# Mutating a nanobody against the protease Prp

The target is the ribosomal processing cysteine protease Prp from Acidaminococcaceae.

Target sequence: MITIDLYRNHKGEITGFRSQGHAGDAPAGESVICAWVSAATQMALVGLEQQLKYPVDYQVDQDKGVLQVTLQRTPDIKTQTLLGSMETVLYQLAEQCPQDVRIREHGGEMNV

Starting nanobody, numbered sequentially along its chain: EVQLVESGGGLVQAGGSLRLSCVASGIGANLDKVAWYRQPPGNERDWVATIFGKYISDADSVKGRFTVSRDNAKNTLYLQMNSLEPEDTATYYCWDRGEYIWGQGTLVTVSS

Computed backbone of the complex, before any changes:
Amino acid sequence: MITIDLYRNHKGEITGFRSQGHAGDAPAGESVICAWVSAATQMALVGLEQQLKYPVDYQVDQDKGVLQVTLQRTPDIKTQTLLGSMETVLYQLAEQCPQDVRIREHGGEMNV
Amino acid sequence: EVQLVESGGGLVQAGGSLRLSCVASGIGANLDKVAWYRQPPGNERDWVATIFGKYISDADSVKGRFTVSRDNAKNTLYLQMNSLEPEDTATYYCWDRGEYIWGQGTLVTVSS
């Protein structure tokens, strides 16, 4: 089970996310679902950090399959275009594969 | 313009049940990508449950006690709340993720 945590401010804007776990019984790196989650989350991180040069804090634990990303500045339309696209793809995956992907929501509680 | 109106809140004793409703109205109104949140007195909003297409996810704190459902013919989102506890006391909001629109809220008070 891959668990996605989405963090939002009181306006509903995405301020961060955490991806953790592995899909199904497939070995690490062989799951199509894991690959899709990784592609969506890495694209968002690359878009934020490299393309926008937007200040983010992120943590990676490859052994546990953890990626956590937090915006370090007030969200804007560019960050929400990237993160909104990421969340839409992840929700579509959860709809298609509910046994492999679970999405949780959080409001205003994303610290450090 | 889409509007959301919650109803069904009230005072109930612990162990009791309530059914909340959220009616969507306006041109283009639908309940395909919606959520329930709650705001306990003096606290931030907490996520309760989400519907995205056929995908349903709920918070661990309400799992097994609350059931979210939808009637597309009436443009109405429901939250059936069973086995209510004092900790469930909050203003309950519905939220349209696609339109970023919040309802006005309905107050639920659970007495011990």
């Amino acid at each position: 089970m891959i668990t996605i945590d989405l963090y939002r401010n009181h306006k509903g804007e995405i301020t961060g996310f955490r991806s953790q776990g592995h899909a199904g019984d497939a070995p690490a790196g062989e799951s199509v679902i894991c690959a899709w989650v990784s592609a969506a989350t890495q694209m968002a991180l690359v878009g934020l950090e490299q393309q926008l040069k937007y200040p983010v804090d992120y943590q990676v634990d490859q052994d546990k399959g953890v990626l956590q990303v937090t915006l370090q500045r007030t969200p804007d339309i560019k960050t929400q275009t990237l993160l909104g696209s990421m969340e839409t793809v992840l929700y579509q995956l959860a709809e298609q594969c509910p046994q492999d992907v679970r999405i949780r929501e959080h409001g205003g509680e994303m610290n450090v | 313009e889409v509007q959301l109106v919650e109803s069904g809140g009230g005072l109930v004793q612990a162990g009791g049940s309530l059914r909340l409703s959220c009616v969507a109205s306006g041109i283009g109104a639908n309940l395909d990508k919606v959520a329930w949140y709650r705001q306990p007195p003096g606290n931030e909003r907490d996520w309760v449950a989400t519907i995205f297409g056929k995908y349903i996810s709920d918070a661990d704190s309400v799992k097994g006690r609350f059931t979210v459902s939808r009637d597309n013919a009436k443009n109405t989102l429901y939250l059936q709340m069973n086995s209510l506890e004092p900790e469930d006391t909050a203003t309950y909001y519905c939220w349209d993720r696609g339109e970023y629109i919040w309802g006005q809220g309905t107050l639920v008070t659970v007495s011990s």

Every structure and outcome here is a computed prediction, untested by experiment.

1. Problem: How does the binder fare with Gly53Pro/Lys54Arg/Tyr55Thr/Tyr100Phe? Solution: It greatly underperforms the starting design in silico and is discarded. It has no reliable placement on the target, so only the old contacts offer clues. Binder Tyr55 originally rests against target Tyr91, Ala94 and Glu95 and hydrogen-bonds to the Ile103 backbone. Threonine is probably too short to span that helix and strand, though the other mutations may share the blame.

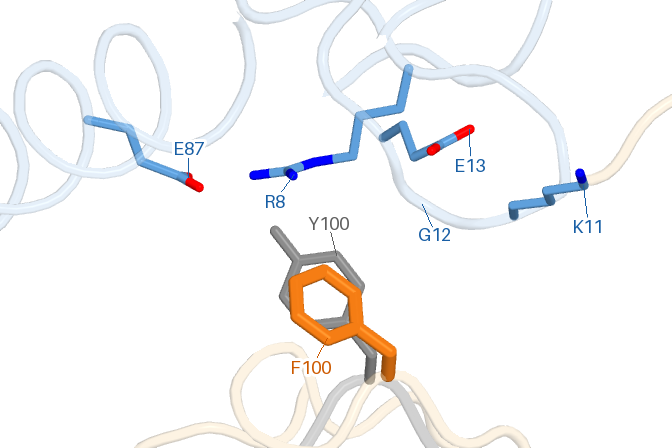
Tyr100Phe overlaid on the earlier pose, with the old side chain gray, the new one orange, and target residues including Lys11, Gly12 and Glu13 blue. Dashes in these pictures mark polar contacts in a single prediction; the text follows the consensus of the predictions, so the two can differ.

2. Problem: What does Phe52Tyr/Ser57Glu do? Solution: This variant outperforms the start in silico and becomes the best design so far. Binder position 57 trades a hydrogen bond to the target's Ile103 backbone for packing and a salt bridge with Arg102. The ring at 52 stays against target Tyr91 but leaves Gln92. Pairing opposite charges plausibly explains the gain, although neither mutation is tested alone.

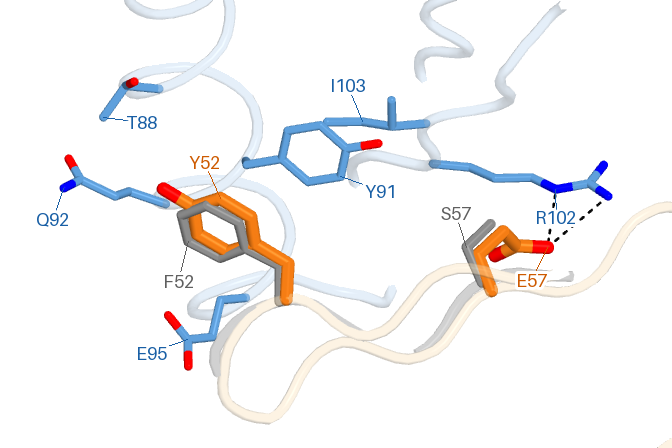
Phe52Tyr/Ser57Glu with target Tyr91, Gln92, Arg102 and Ile103.

3. Problem: What follows from Tyr55Phe/Trp95Thr/Arg97Asp/Tyr100Met? Solution: In silico it underperforms by a wide margin and is dropped, with no dependable complex predicted. Phenylalanine lacks the hydroxyl that binder Tyr55 presumably offers to target Ile103. Aspartate at 97 also puts a negative charge where arginine pairs with target Glu87 and Glu105, which could turn attraction into repulsion.

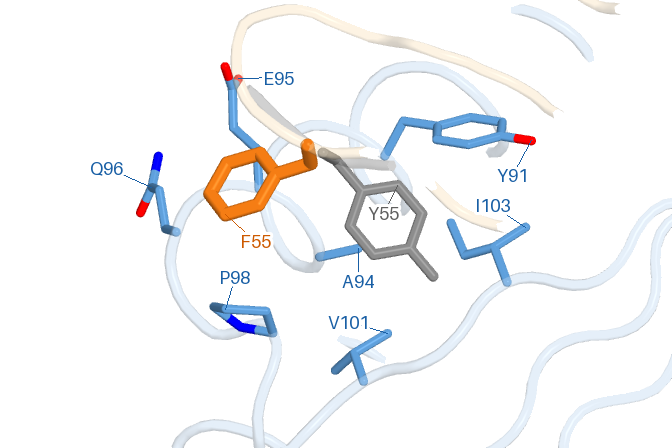
Tyr55Phe overlaid on the earlier pose, near target Tyr91, Ala94, Glu95 and Ile103.

4. Problem: How does Thr50Tyr/Arg97Tyr compare? Solution: It heavily underperforms the best design so far in silico and is set aside. Binder Tyr50 keeps its contact with target Tyr91, adding Glu105 and a hydrogen bond to the Ile103 backbone. However, Tyr97 lies against target Arg8 and Glu105 without arginine's salt bridges, and binder Trp95 loses Arg8. The added packing apparently cannot repay those losses.

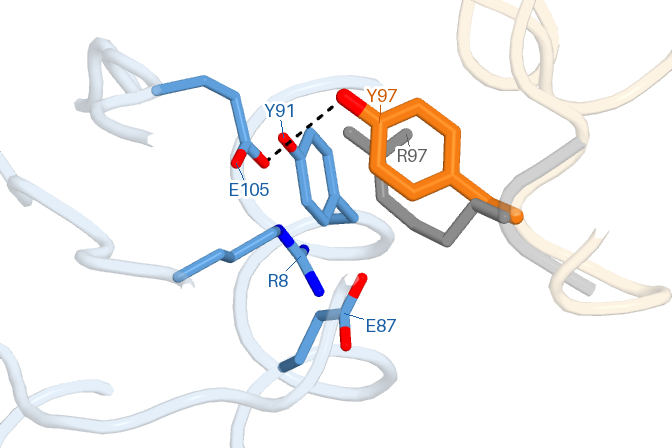
Arg97Tyr among target Arg8, Glu87, Tyr91 and Glu105.

5. Problem: What is the effect of Glu57Ser/Trp95Glu? Solution: The variant underperforms sharply in silico, so neither mutation stays. Binder Ser57 regains the target's Ile103 backbone but gives up the Arg102 salt bridge. Binder Glu95 makes no lasting contact where tryptophan covers target Arg8 and Gly12. Losing either the charge pair or the broad ring could account for the result.

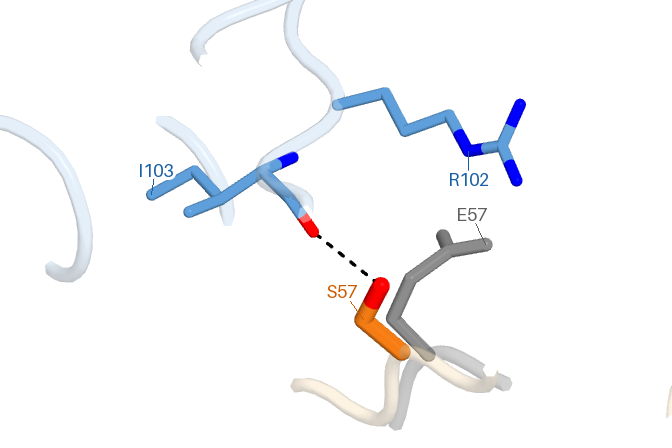
Glu57Ser beside target Arg102 and Ile103.

6. Problem: Where does Tyr52Trp/Arg97Asp lead? Solution: It underperforms badly in silico and is rejected. Its position on the target is uncertain, but aspartate again replaces the binder's partner for target Glu87 and Glu105. The larger ring at 52 might also crowd target Tyr91.

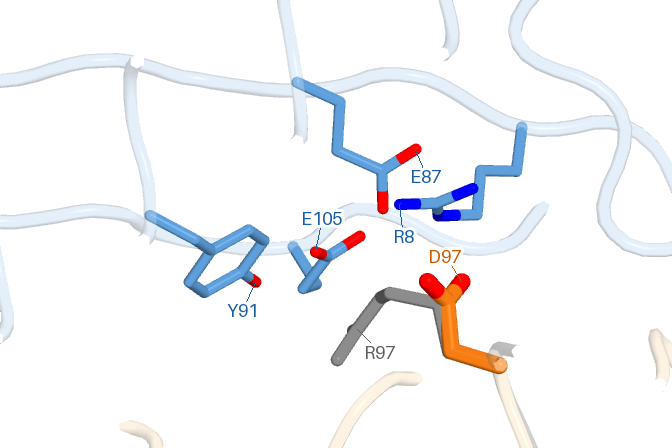
Arg97Asp overlaid on the earlier pose, with target Arg8, Glu87, Tyr91 and Glu105.

7. Problem: What happens with Tyr52Pro/Tyr55Phe/Asp58Thr/Tyr100Ser? Solution: This combination greatly underperforms in silico and is not kept. No clear binding mode emerges. The binder loses the rings that meet target Tyr91 from position 52 and Glu13 from position 100, along with the hydroxyl at 55, and proline may distort the CDR2 loop.

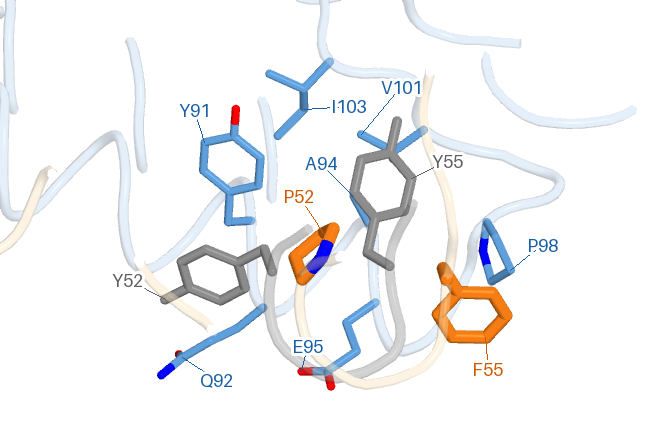
Tyr52Pro/Tyr55Phe overlaid on the earlier pose, near target Tyr91, Glu95 and Ile103.

8. Problem: How does the binder respond to Asp58Tyr/Tyr100Phe? Solution: It outperforms the best design so far in silico, and both mutations carry forward. Where binder Tyr100 meets only target Glu13, Phe100 lies along Lys11, Gly12 and Glu13. Position 58 merely grazes target Arg102 before and after. Shedding the hydroxyl may let the ring settle against this target loop, though the paired mutation leaves the credit uncertain.

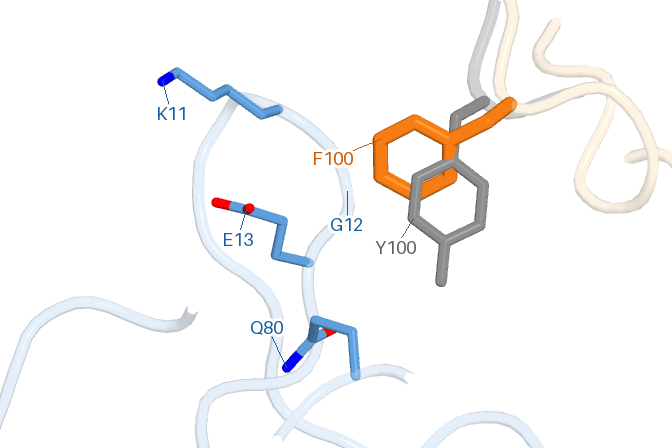
Tyr100Phe beside target Lys11, Gly12 and Glu13.

9. Problem: What comes of Thr50Leu/Tyr52Ser? Solution: In silico the pair underperforms severely and is discarded. Both binder positions still touch target Tyr91, and Leu50 adds Glu105, but Ser52 no longer reaches Gln92. Binder Arg97 also loses its hydrogen bond to Tyr91 and salt bridge to Glu105. Serine probably covers the helix too thinly, while leucine may disturb the arginine.

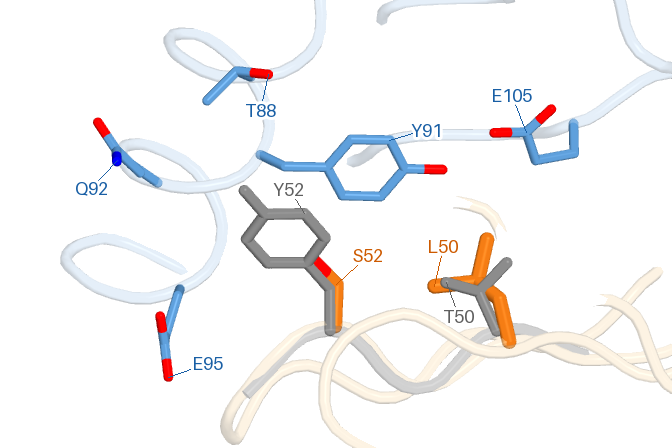
Thr50Leu/Tyr52Ser with target Tyr91, Gln92 and Glu105.

10. Problem: How does Tyr52Leu/Tyr55Phe perform? Solution: It underperforms by a large margin in silico and is dropped, lacking a trustworthy placement. Both replacements are hydrophobic, so oiliness alone seems insufficient here. The binder may need a flat ring against target Tyr91 and Gln92, a hydroxyl for the Ile103 backbone, or both.

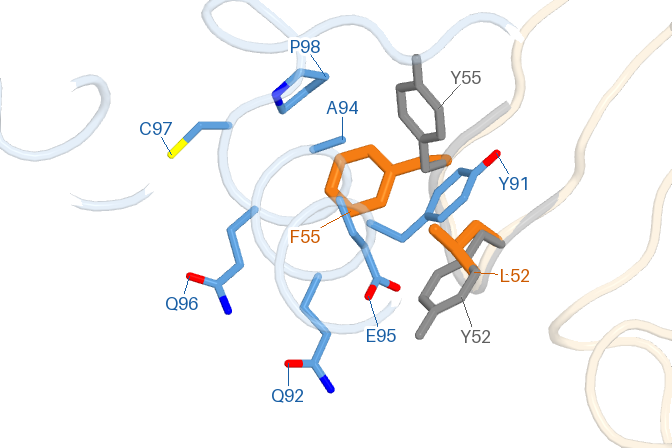
Tyr52Leu/Tyr55Phe overlaid on the earlier pose, near target Tyr91, Gln92, Ala94 and Glu95.

11. Problem: What about Tyr52Gln/Glu57Tyr? Solution: The variant strongly underperforms in silico and goes no further. Its new contacts cannot be read with confidence. Glutamine removes the ring facing target Tyr91, and neutral tyrosine cannot form a salt bridge with target Arg102, so two supports probably go at once.

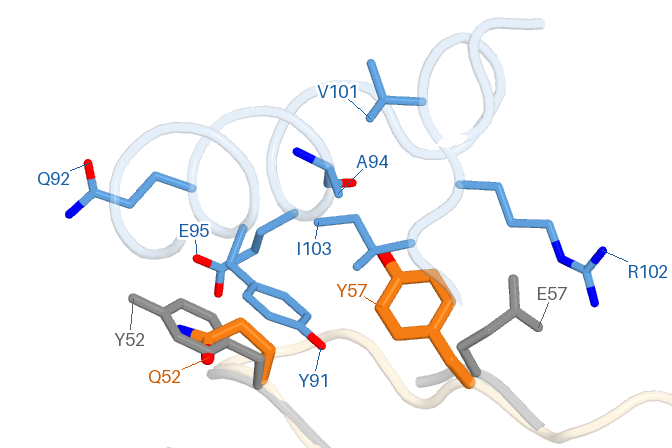
Tyr52Gln/Glu57Tyr overlaid on the earlier pose, with target Tyr91, Gln92 and Arg102.

12. Problem: What does Tyr52Arg/Trp95Asn bring? Solution: Underperforming heavily in silico, it is set aside with no settled binding geometry. Polar side chains replace the binder rings that cover target Tyr91 and Gln92 in one patch and Arg8 and Gly12 in another. Lost packing is a likely cause.

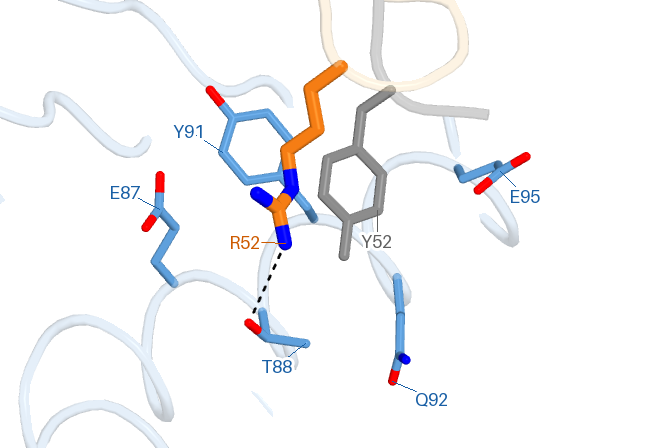
Tyr52Arg overlaid on the earlier pose, near target Thr88, Tyr91, Gln92 and Glu95.

13. Problem: How does Lys54Thr/Arg97His turn out? Solution: It underperforms in silico, less drastically than the other rejected variants, and is not kept. Binder Thr54 retains the backbone hydrogen bond to target Glu95 and adds packing and further hydrogen bonding there. His97, however, only hydrogen-bonds to target Glu87, giving up arginine's salt bridges and its contact with Tyr91, while binder Phe100 loses target Glu13. The shorter, mostly neutral histidine may cost more than threonine gains.

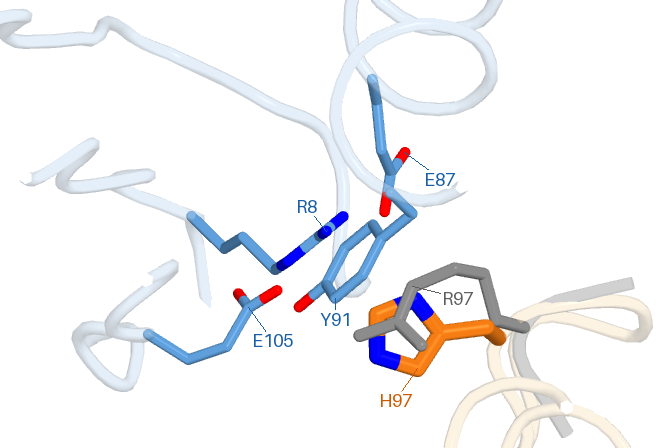
Arg97His among target Arg8, Glu87, Tyr91 and Glu105.

14. Problem: What results from Tyr52Phe/Glu57Asn? Solution: The variant greatly underperforms in silico, leaving the best design so far in place. Binder Phe52 preserves the contacts with target Tyr91 and Gln92, whereas Asn57 exchanges the Arg102 salt bridge for a hydrogen bond to the target's Ile103 backbone. This points to the charge at 57, although a role for the hydroxyl at 52 cannot be excluded.

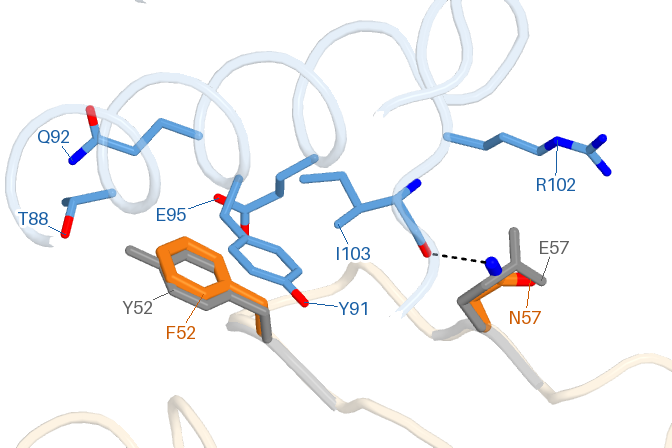
Tyr52Phe/Glu57Asn with target Tyr91, Gln92, Arg102 and Ile103.

15. Problem: How does Glu57Arg/Tyr58Leu fare? Solution: In silico it underperforms steeply and is rejected, with no credible arrangement on the target. Binder Tyr58 has little contact to lose. The likelier trouble is the charge reversal at 57, which would set one arginine against another, target Arg102.

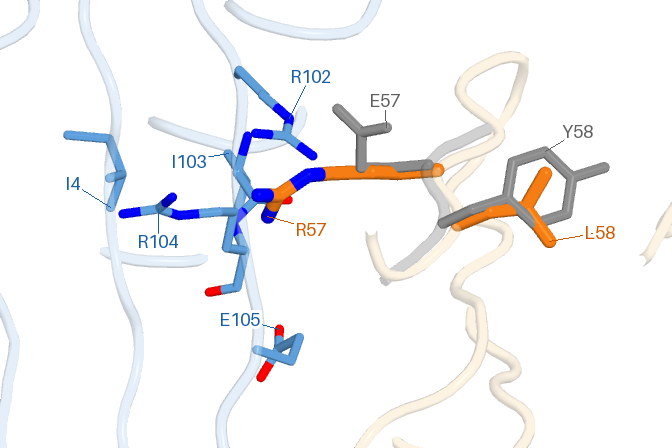
Glu57Arg/Tyr58Leu overlaid on the earlier pose, beside target Arg102, Ile103 and Arg104.

16. Problem: What happens with Gly28Asn/Lys33Trp/Ile56Lys/Tyr58Asp? Solution: It outperforms the best design so far in silico, and all four mutations are kept. Binder Lys33 has no stable contact, but Trp33 lies against target Glu87, Thr88 and Tyr91. Positions 28 and 56 still make no lasting contact, and 58 only brushes target Arg102. Binder Tyr52 gains target Glu95, while binder Arg97 lets go of Tyr91 and Glu105 but holds Glu87. Tryptophan's broad cover of the helix plausibly outweighs those losses, though no variant isolates it.

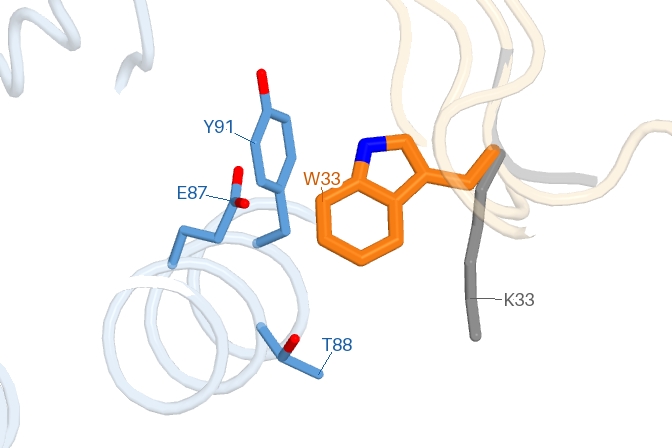
Lys33Trp beside target Glu87, Thr88 and Tyr91.

The best design overall carries Gly28Asn/Lys33Trp/Phe52Tyr/Ile56Lys/Ser57Glu/Tyr100Phe, with position 58 back at its original aspartate. It far outperforms the start in silico, and its interface is predicted with confidence.

Final sequence: EVQLVESGGGLVQAGGSLRLSCVASGINANLDWVAWYRQPPGNERDWVATIYGKYKEDADSVKGRFTVSRDNAKNTLYLQMNSLEPEDTATYYCWDRGEFIWGQGTLVTVSS

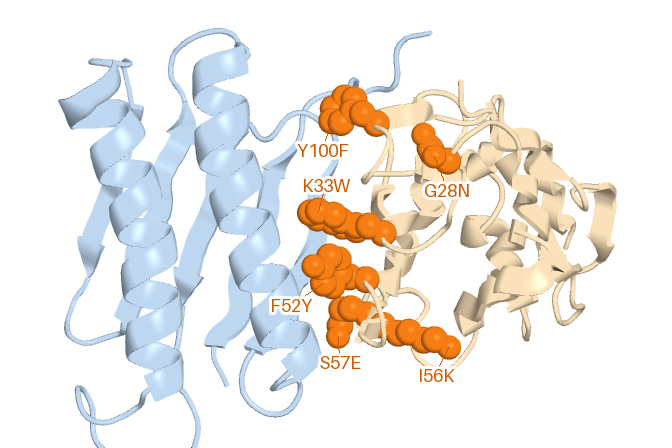
The whole final complex, with the target pale blue, the binder pale orange, and side chains that differ from the start as orange spheres.

The predictions favor aromatic cover of the target helix around Tyr91, supplied by binder Trp33, Tyr52 and Tyr55, with Tyr55 also hydrogen-bonding to the target's Ile103 backbone. They favor a second aromatic patch, binder Trp95 and Phe100, over target Arg8 and the loop from Lys11 to Glu13. Matched charges complete the picture: an acid at binder position 57 for target Arg102, and arginine at 97 for target Glu87.

The predictions disfavor variants that remove the rings at binder positions 52 or 95, replace Tyr55, or neutralize or reverse the charges of Glu57 and Arg97. Both variants that enlarge Thr50 also underperform. Because every variant combines mutations, these preferences are inferred from recurring patterns.